Nanobody mutants against a DUF1971 protein

Target, a DUF1971 domain-containing protein from Sphingomonadales (possibly a single domain of it): MSDPAALPASAAPYRKIGPFDATTLPSGLRAEHRLKEDVWGKLELLEGSVDFVWDDGRTANRHRLTTGNIQWVTPTTPHHLEVSAPFRLTIEFWK

Starting nanobody: QVQLQESGGGLVQAGGSLRLSCAASGTKRTILRSGWYRQAPGKEREFVAAIIQYGYIRYADSVKGRFTISRDNAKNTVYLQMNSLKPEDTAVYYCAVDVPSGDIIDDDEYWGQGTQVTVSS

Here is the predicted structure of the unmutated complex.
Amino acid sequence: MSDPAALPASAAPYRKIGPFDATTLPSGLRAEHRLKEDVWGKLELLEGSVDFVWDDGRTANRHRLTTGNIQWVTPTTPHHLEVSAPFRLTIEFWK
Amino acid sequence: QVQLQESGGGLVQAGGSLRLSCAASGTKRTILRSGWYRQAPGKEREFVAAIIQYGYIRYADSVKGRFTISRDNAKNTVYLQMNSLKPEDTAVYYCAVDVPSGDIIDDDEYWGQGTQVTVSS
């Protein structure tokens, strides 16, 4: 149920960063940003919670992620993270 | 700047073999992913094969079992061994690499100029 829309069958993970917590999370992830064309992100919540926010104008744009949740990020789509609780998460980049 | 030089293309009869090379220069950064793509006249560029820093290898279904991607880290070179070539493999073949930028959430992508592979029947 966590398959991303439009991820090509040929895509594979090529970079993994983290795990991060509130003190190590890069500040750019808390500001609006987007992935390059043809790059998908896979954000996995290992512990705790974080809010994932789409910044592309869609309705229902905020998602609370908790332990075990996976959020896929599509190419070129603006988004950011909001931190209000302890957490640990990892990010993979797929192409 | 990273520079990619493809070589090894040419004219070959169906059933033959070619080995493409893609030599990367101009960087000491770790290459995260090296990929081969191809584009035939009038068609969109398509994925052929990729090899990833930690050893994952992916192939397009159309080449699986016939093509083999490999890497020589000492030479910063990726290879594509193409066996049992068919006329439909005729295309310009491009290599591309992804390397870390300075930004943890971004990568730099570089492309070669391409090498022609022509498979005659």

The site centers on a target strand running from Ala12 to Ile17. Around it lie strand residues Glu92, Phe93 and Lys95, helical Gly28 and Leu29, and loop residues including Ser10, Phe20, Pro26, Arg34 and Lys36. Numbering is sequential along each chain, with no antibody scheme. All structures and binding effects here are computed, not measured. Each mutant is built on, and compared with, the current lead, and every mutation is in the nanobody.

1. Q: The starting design has no reliable pose, so its contacts are unknown. What do Ile105→Leu and Asp106→Gln in CDR3 do? A: They give a far better predicted binder, which becomes the current lead. Leu105 rests against target Gly28 and Leu29, while Gln106 grazes target Arg15, Arg34 and Lys36. Leucine may suit that nonpolar helical patch, though either mutation could be responsible.

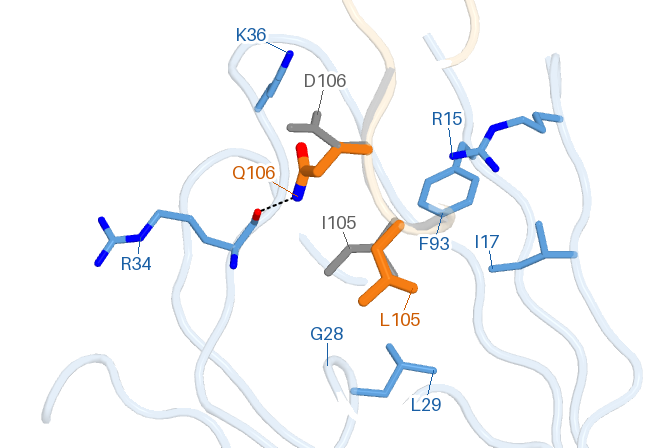
Ile105→Leu and Asp106→Gln near target Arg15, Gly28, Leu29, Arg34 and Lys36, with old side chains gray, new ones orange and target residues blue. Throughout, dashed lines are the polar contacts of just the one model drawn; only those that persist from model to model count as bonds in the text.

2. Q: Arg58 in CDR2 lies against target Ser10 and Ala12, and Leu105 against target Gly28 and Leu29. How does Arg58→Glu with Leu105→Asp fare? A: The mutant is a far poorer predicted binder, with no dependable pose. A carboxylate on the nonpolar patch is probably costly, and the charge reversal at 58 may contribute.

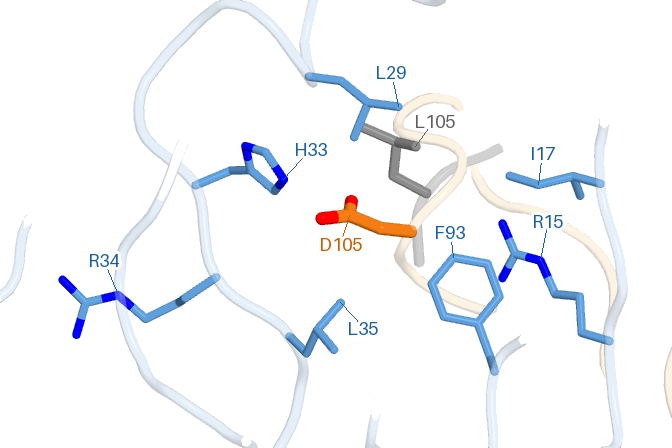
Leu105→Asp near target Arg15, Ile17, Leu29 and Phe93.

3. Q: In CDR1, Leu32 contacts target Tyr14 and Arg15, and Arg33 contacts target Tyr14 and Lys95. What follows from Leu32→Val and Arg33→Lys? A: A far poorer predicted binder results, and it cannot be placed reliably. Both swaps are conservative, which suggests that side-chain shape or reach matters around target Tyr14.

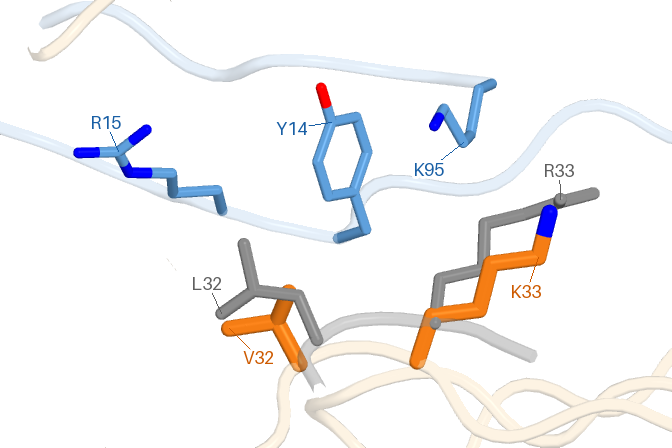
Arg33→Lys and Leu32→Val beside target Tyr14, Arg15 and Lys95.

4. Q: Ile52 touches target Ala12 and Tyr14, Gln53 and Tyr56 have no lasting contact, and Glu109 forms a salt bridge with target Lys95. What about Ile52→Thr, Gln53→Ser, Tyr56→Val and Glu109→Asp? A: This is a better predicted binder, and all four mutations carry forward. Thr52 and Ser53 hydrogen-bond to the target backbone at Pro13 and Tyr14 respectively, Val56 covers target Ala12 and Pro13, and Asp109 only brushes target Lys36. Tyr54 and Arg33 also gain contacts. Smaller side chains plausibly let CDR2 settle against the strand.

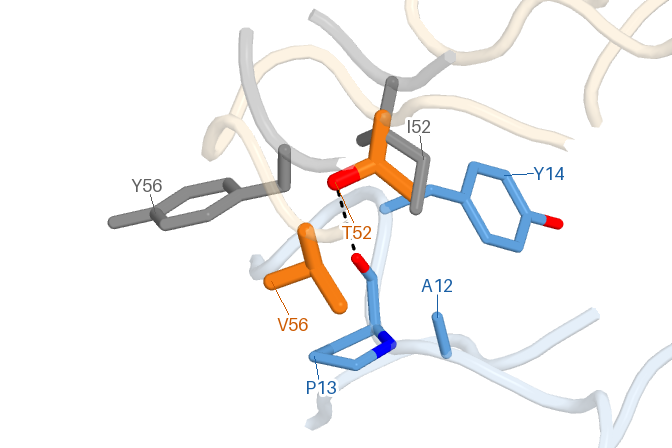
Ile52→Thr and Tyr56→Val beside target Ala12, Pro13 and Tyr14.

5. Q: Val56 covers target Ala12 and Pro13, Pro100 has no lasting contact, Leu105 meets target Gly28 and Leu29, and Gln106 grazes target Arg15, Arg34 and Lys36. How do Val56→Tyr, Pro100→Ser, Leu105→Ile and Gln106→Asp compare? A: They make a poorer predicted binder. Tyr56 keeps valine's contacts and Asp106 gains a backbone hydrogen bond to target Arg15, but Ile105 misses target Gly28 and Asp107 switches its salt bridge from target Arg15 to Lys36. CDR3 may sit less well.

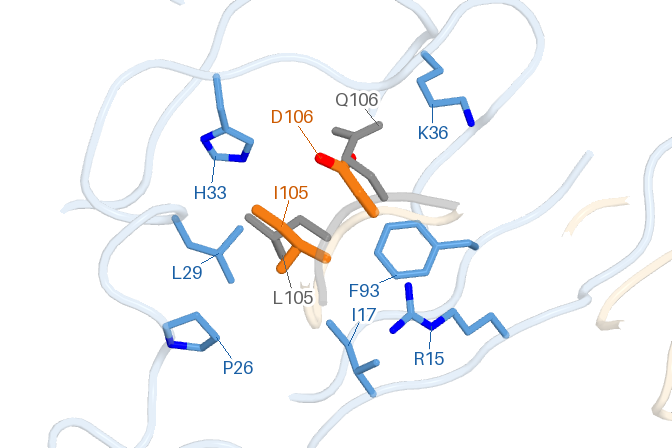
Leu105→Ile and Gln106→Asp near target Arg15, Pro26, Leu29 and Lys36.

6. Q: Leu32 touches target Tyr14 and Arg15, Ser53 and Arg58 bond to the target backbone at Tyr14 and Ala11, and Asp98 pairs with target Lys95. What do Leu32→Phe, Ser53→Glu, Arg58→Gln and Asp98→Leu do? A: The result is a poorer predicted binder. Phe32 loses target Tyr14, Glu53 makes no lasting contact, and Leu98 touches target Lys95 without a salt bridge. Gln58 finds other backbone partners, but Thr52 and Arg33 lose theirs, suggesting a looser grip on the strand.

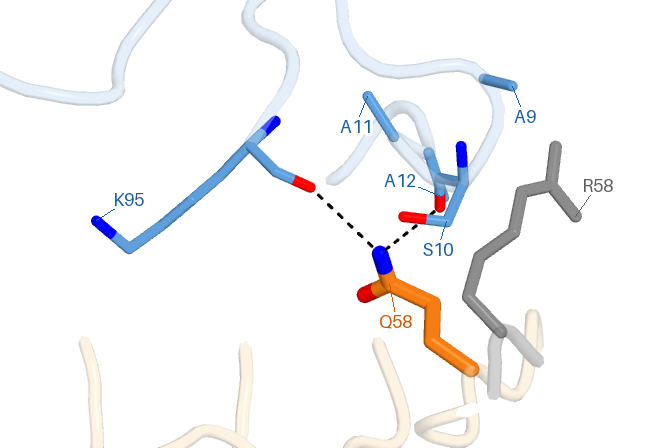
Arg58→Gln near target Ser10, Ala11, Ala12 and Lys95.

7. Q: With those same lead residues facing target Tyr14, Arg15, Ala11 and Lys95, what happens with Leu32→Asn, Ser53→Tyr, Arg58→Phe and Asp98→Asn? A: This combination is a far poorer predicted binder and lacks a reliable pose. Tyrosine may crowd the strand, and phenylalanine has no side-chain hydrogen-bond donor, but no single cause can be separated out.

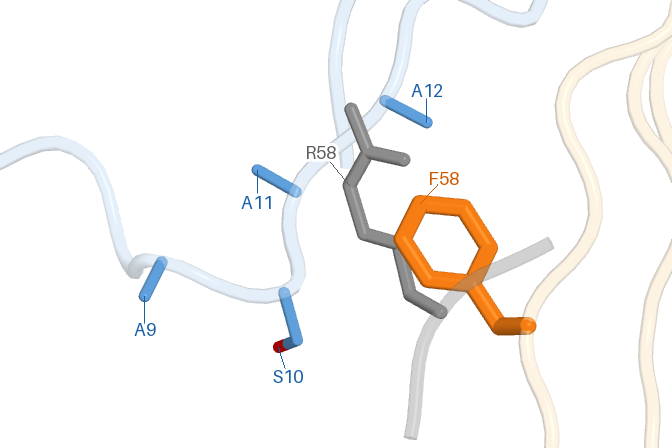
Arg58→Phe beside target Ala9, Ser10, Ala11 and Ala12.

8. Q: Leu32 contacts target Tyr14 and Arg15, while Tyr54 lies along target Pro13 to Arg15 and bonds to the target's Lys16 backbone. How does Leu32→Asp with Tyr54→Trp fare? A: It is a far poorer predicted binder. Trp54 reaches target Glu92, but both new residues leave target Tyr14, and Thr52 and Asp107 lose hydrogen bonds to the strand. A new salt bridge from Asp108 to target Lys36 apparently cannot compensate.

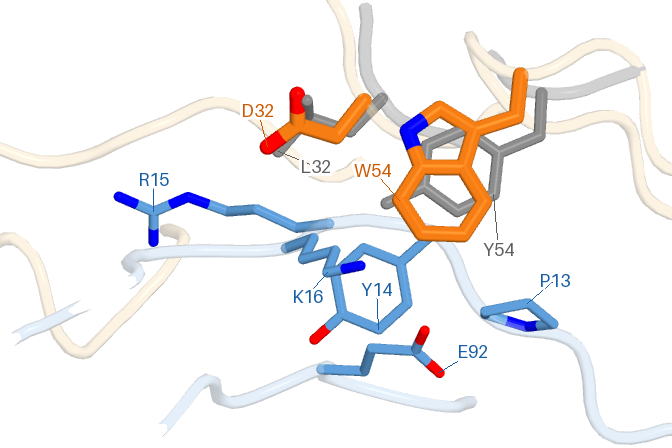
Tyr54→Trp and Leu32→Asp near target Pro13, Tyr14, Arg15, Lys16 and Glu92.

9. Q: Arg33 touches target Tyr14 and bonds to the target's Lys95 backbone, and Arg58 lies along target Ser10 to Ala12. What comes of Arg33→Trp and Arg58→Lys? A: Together they yield a far poorer predicted binder. Yet Trp33 keeps arginine's contacts, and Lys58 stays in place, moving its backbone hydrogen bond from target Ala11 to Ala9. The contacts do not explain the drop.

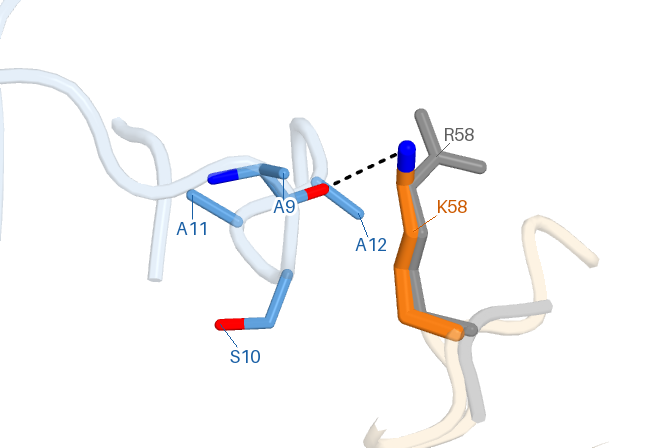
Arg58→Lys beside target Ala9, Ser10, Ala11 and Ala12.

10. Q: Leu32 rests on target Tyr14 and Arg15, and Gln106 skims target Arg15, Arg34 and Lys36. What about Leu32→Asp with Gln106→Asp? A: The mutant is a far poorer predicted binder, without a trustworthy pose. Nearby positive charges do not seem to make aspartate welcome, and losing leucine's nonpolar contact may matter, as in mutant 8.

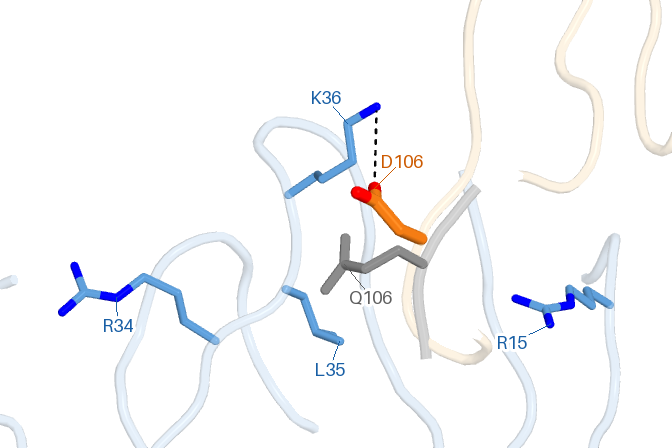
Gln106→Asp near target Arg15, Arg34 and Lys36.

11. Q: Thr52 bonds to the target's Pro13 backbone, and Tyr54 spans target Pro13 to Lys16. What do Thr52→Ala and Tyr54→Ser do? A: They produce a poorer predicted binder. Ala52 touches only target Tyr14, Ser54 hardly reaches target Pro13, and Arg33 and Val56 also lose contacts. Removing a hydrogen bond and an aromatic ring probably leaves the strand poorly covered.

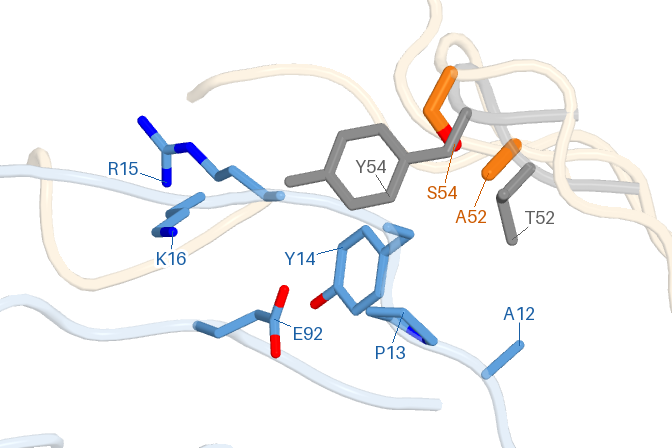
Tyr54→Ser and Thr52→Ala along target Ala12 to Lys16.

12. Q: Leu105 meets target Gly28 and Leu29, and Gln106 lightly touches target Arg15, Arg34 and Lys36. How do Leu105→Trp and Gln106→Asp compare? A: A poorer predicted binder emerges, although Trp105 adds target Pro26 and Asp106 makes a backbone hydrogen bond to target Arg15. The contacts offer no clear reason, but Asp106 also appears in mutants 5 and 10.

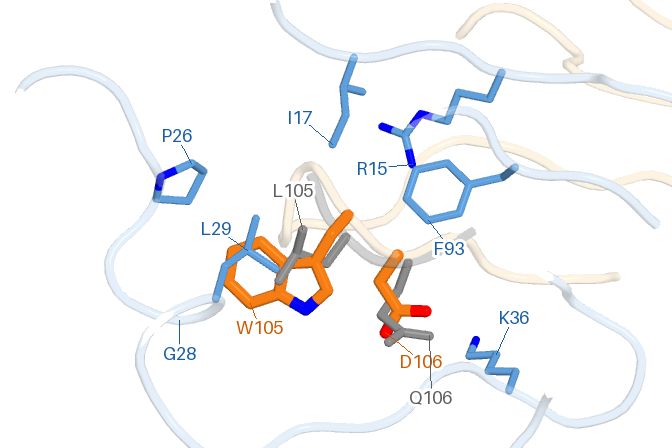
Leu105→Trp and Gln106→Asp near target Arg15, Pro26, Gly28, Leu29 and Lys36.

13. Q: Ile104 nestles against target Ile17 and Pro26, with a backbone hydrogen bond to target Arg15, and Asp109 brushes target Lys36. What follows from Ile104→Arg and Asp109→Glu? A: This one is a poorer predicted binder. Arg104 keeps the hydrogen bond but trades its nonpolar partners for target Phe20, and Glu109 pairs with target Lys95. Placing a charge on a hydrophobic patch likely costs more than that salt bridge returns.

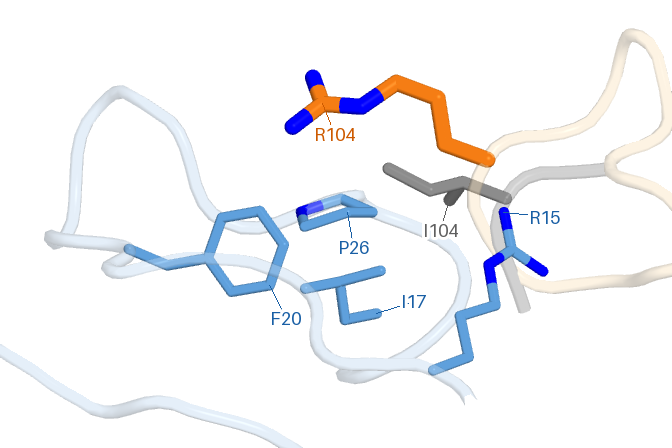
Ile104→Arg near target Arg15, Ile17, Phe20 and Pro26.

14. Q: Asp98 pairs with target Lys95, while Asp107 pairs with target Arg15 and hydrogen-bonds to target Tyr14 and Lys36. What about Asp98→Glu with Asp107→Arg? A: The pair gives a far poorer predicted binder with no reliable pose. Repulsion of Arg107 by target Arg15 and Lys36 is a likely cause, though the longer Glu98 may contribute.

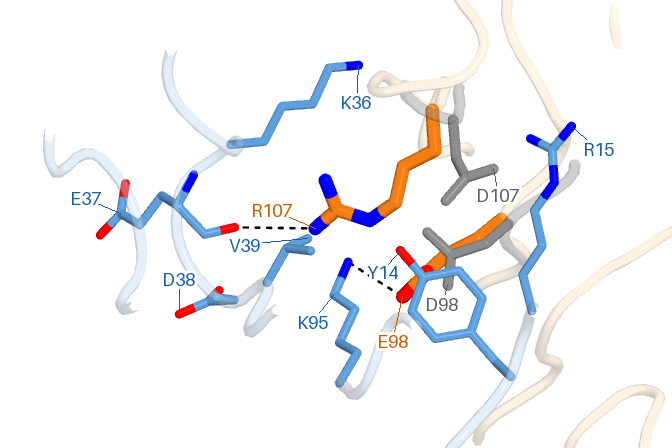
Asp107→Arg and Asp98→Glu near target Tyr14, Arg15, Lys36 and Lys95.

15. Q: Tyr54 covers target Pro13 to Arg15 and bonds to the target's Lys16 backbone, while Gln106 grazes target Arg15, Arg34 and Lys36. How do Tyr54→Phe and Gln106→Tyr fare? A: The mutant is a better predicted binder and takes over as the current lead. Phe54 gives up the hydrogen bond but keeps the ring contacts. Tyr106 leans on target Lys36 and bonds to the target's Arg34 backbone. That firmer contact may explain the gain, though neither mutation is tested alone.

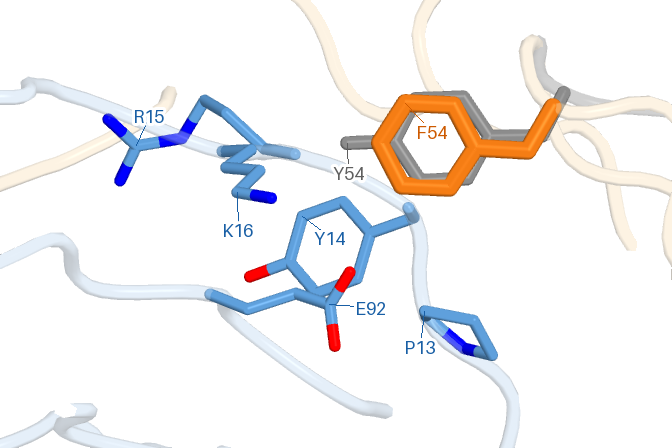
Tyr54→Phe beside target Pro13, Tyr14, Arg15 and Lys16.

16. Q: Asp98 forms a salt bridge with target Lys95, and Ser101 has no lasting contact. What do Asp98→Thr and Ser101→Thr do? A: They leave a comparable predicted binder and are not kept. Thr98 touches target Tyr14 and hydrogen-bonds to target Lys95, which now pairs with Asp109. Thr101 makes no lasting contact. The new interactions may offset the lost salt bridge.

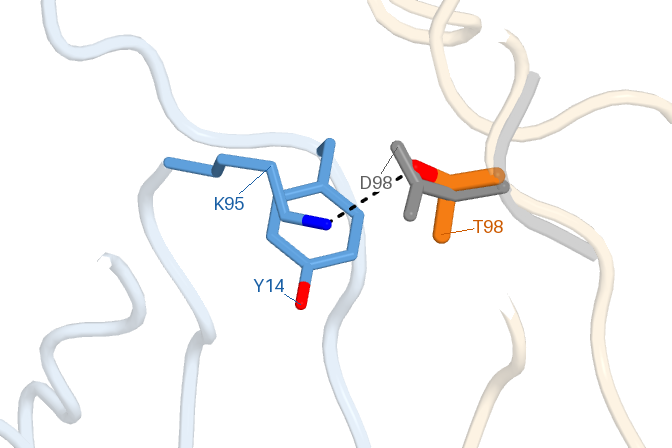
Asp98→Thr beside target Tyr14 and Lys95.

17. Q: Neither Lys28 in CDR1 nor Val99 in CDR3 touches the target consistently. What comes of Lys28→Thr and Val99→Leu? A: Predicted binding is about the same, so the current lead stays. The new residues also lack steady contacts, which probably explains the indifference.

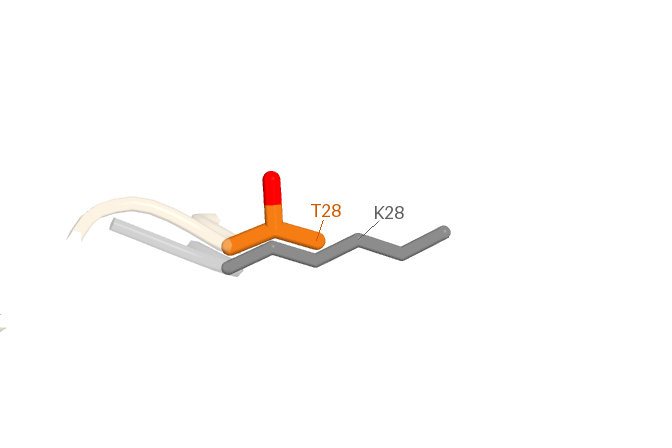
Lys28→Thr, with no target residue close enough to draw.

18. Q: Thr52 bonds to the target's Pro13 backbone, and Leu105 now covers target Pro26, Gly28 and Leu29, with a backbone hydrogen bond to target Arg15. How does Thr52→Tyr with Leu105→Val compare? A: It is a far poorer predicted binder. Tyr52 bonds to the target's Lys95 backbone instead, Ser53 and Val56 lose their strand contacts, and Val105 loses target Gly28 and Arg15. The ring may wedge CDR2 away while valine underfills its patch.

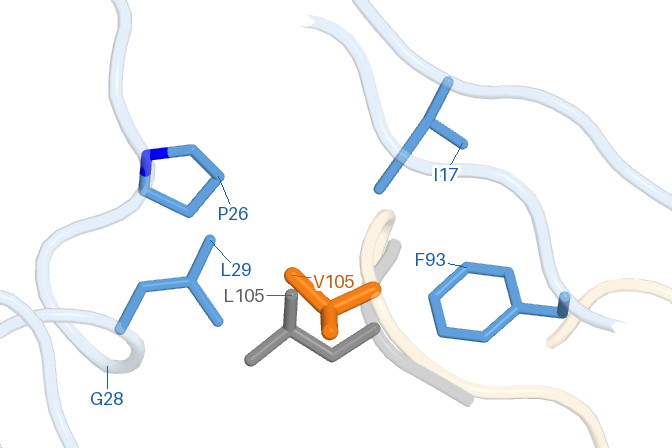
Leu105→Val near target Ile17, Pro26, Gly28 and Leu29.

19. Q: Arg58 lies along target Ser10 to Ala12, Asp98 pairs with target Lys95, and Ile104 and Leu105 cover target Ile17, Phe20, Pro26, Gly28 and Leu29. What happens with Arg58→His, Asp98→Arg, Ile104→Met and Leu105→Phe? A: These make a far poorer predicted binder, whose position is uncertain. Arg98 may repel target Lys95, and the reshaped hydrophobic pair may fit badly.

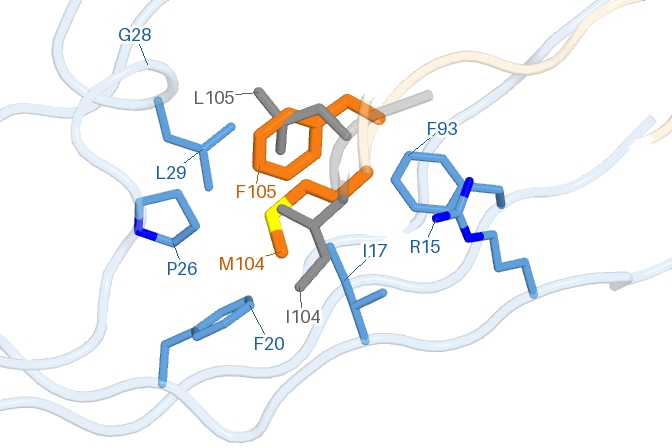
Leu105→Phe and Ile104→Met near target Ile17, Phe20, Pro26, Gly28 and Leu29.

The best design overall is mutant 15: QVQLQESGGGLVQAGGSLRLSCAASGTKRTILRSGWYRQAPGKEREFVAAITSFGVIRYADSVKGRFTISRDNAKNTVYLQMNSLKPEDTAVYYCAVDVPSGDILYDDDYWGQGTQVTVSS

It is a far better predicted binder than the start, with a confidently modelled interface. It differs by Ile52→Thr, Gln53→Ser, Tyr54→Phe, Tyr56→Val, Ile105→Leu, Asp106→Tyr and Glu109→Asp.

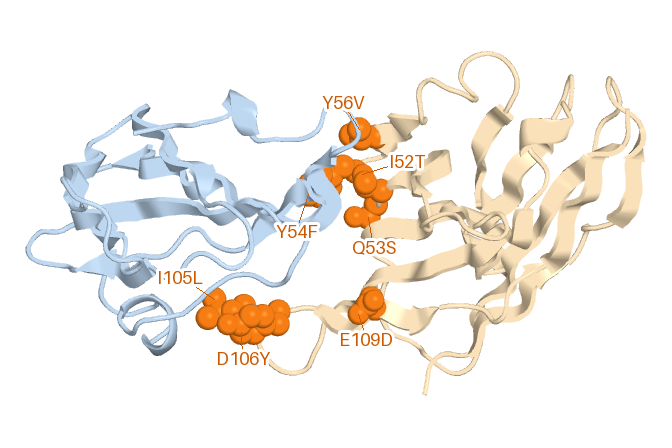
The whole final complex, with the target pale blue, the nanobody pale orange and side chains that differ from the start as orange spheres.

What does this target want from a binder? The mutations all come in groups, so preferences at single positions are inferences. Along the target's Ser10 to Arg15 stretch, the predictions favor small hydroxyl side chains at nanobody positions 52 and 53 to bond with the backbone, a phenyl ring at 54 and compact valine at 56, with Leu32, Arg33 and Arg58 retained. The target's nonpolar patch from Ile17 to Leu29 suits Ile104 and Leu105. Its basic residues suit Tyr106 against Lys36, Asp107 against Arg15, Asp109 near Lys36, and aspartate or threonine at 98 against Lys95.

The predictions disfavor bulk at nanobody positions 52 and 53, serine or tryptophan at 54, charge at 32, 104 or 105, aspartate at 106, and arginine at 98 or 107. Positions 28, 99 and 101 tolerate the changes tried, with no predicted gain.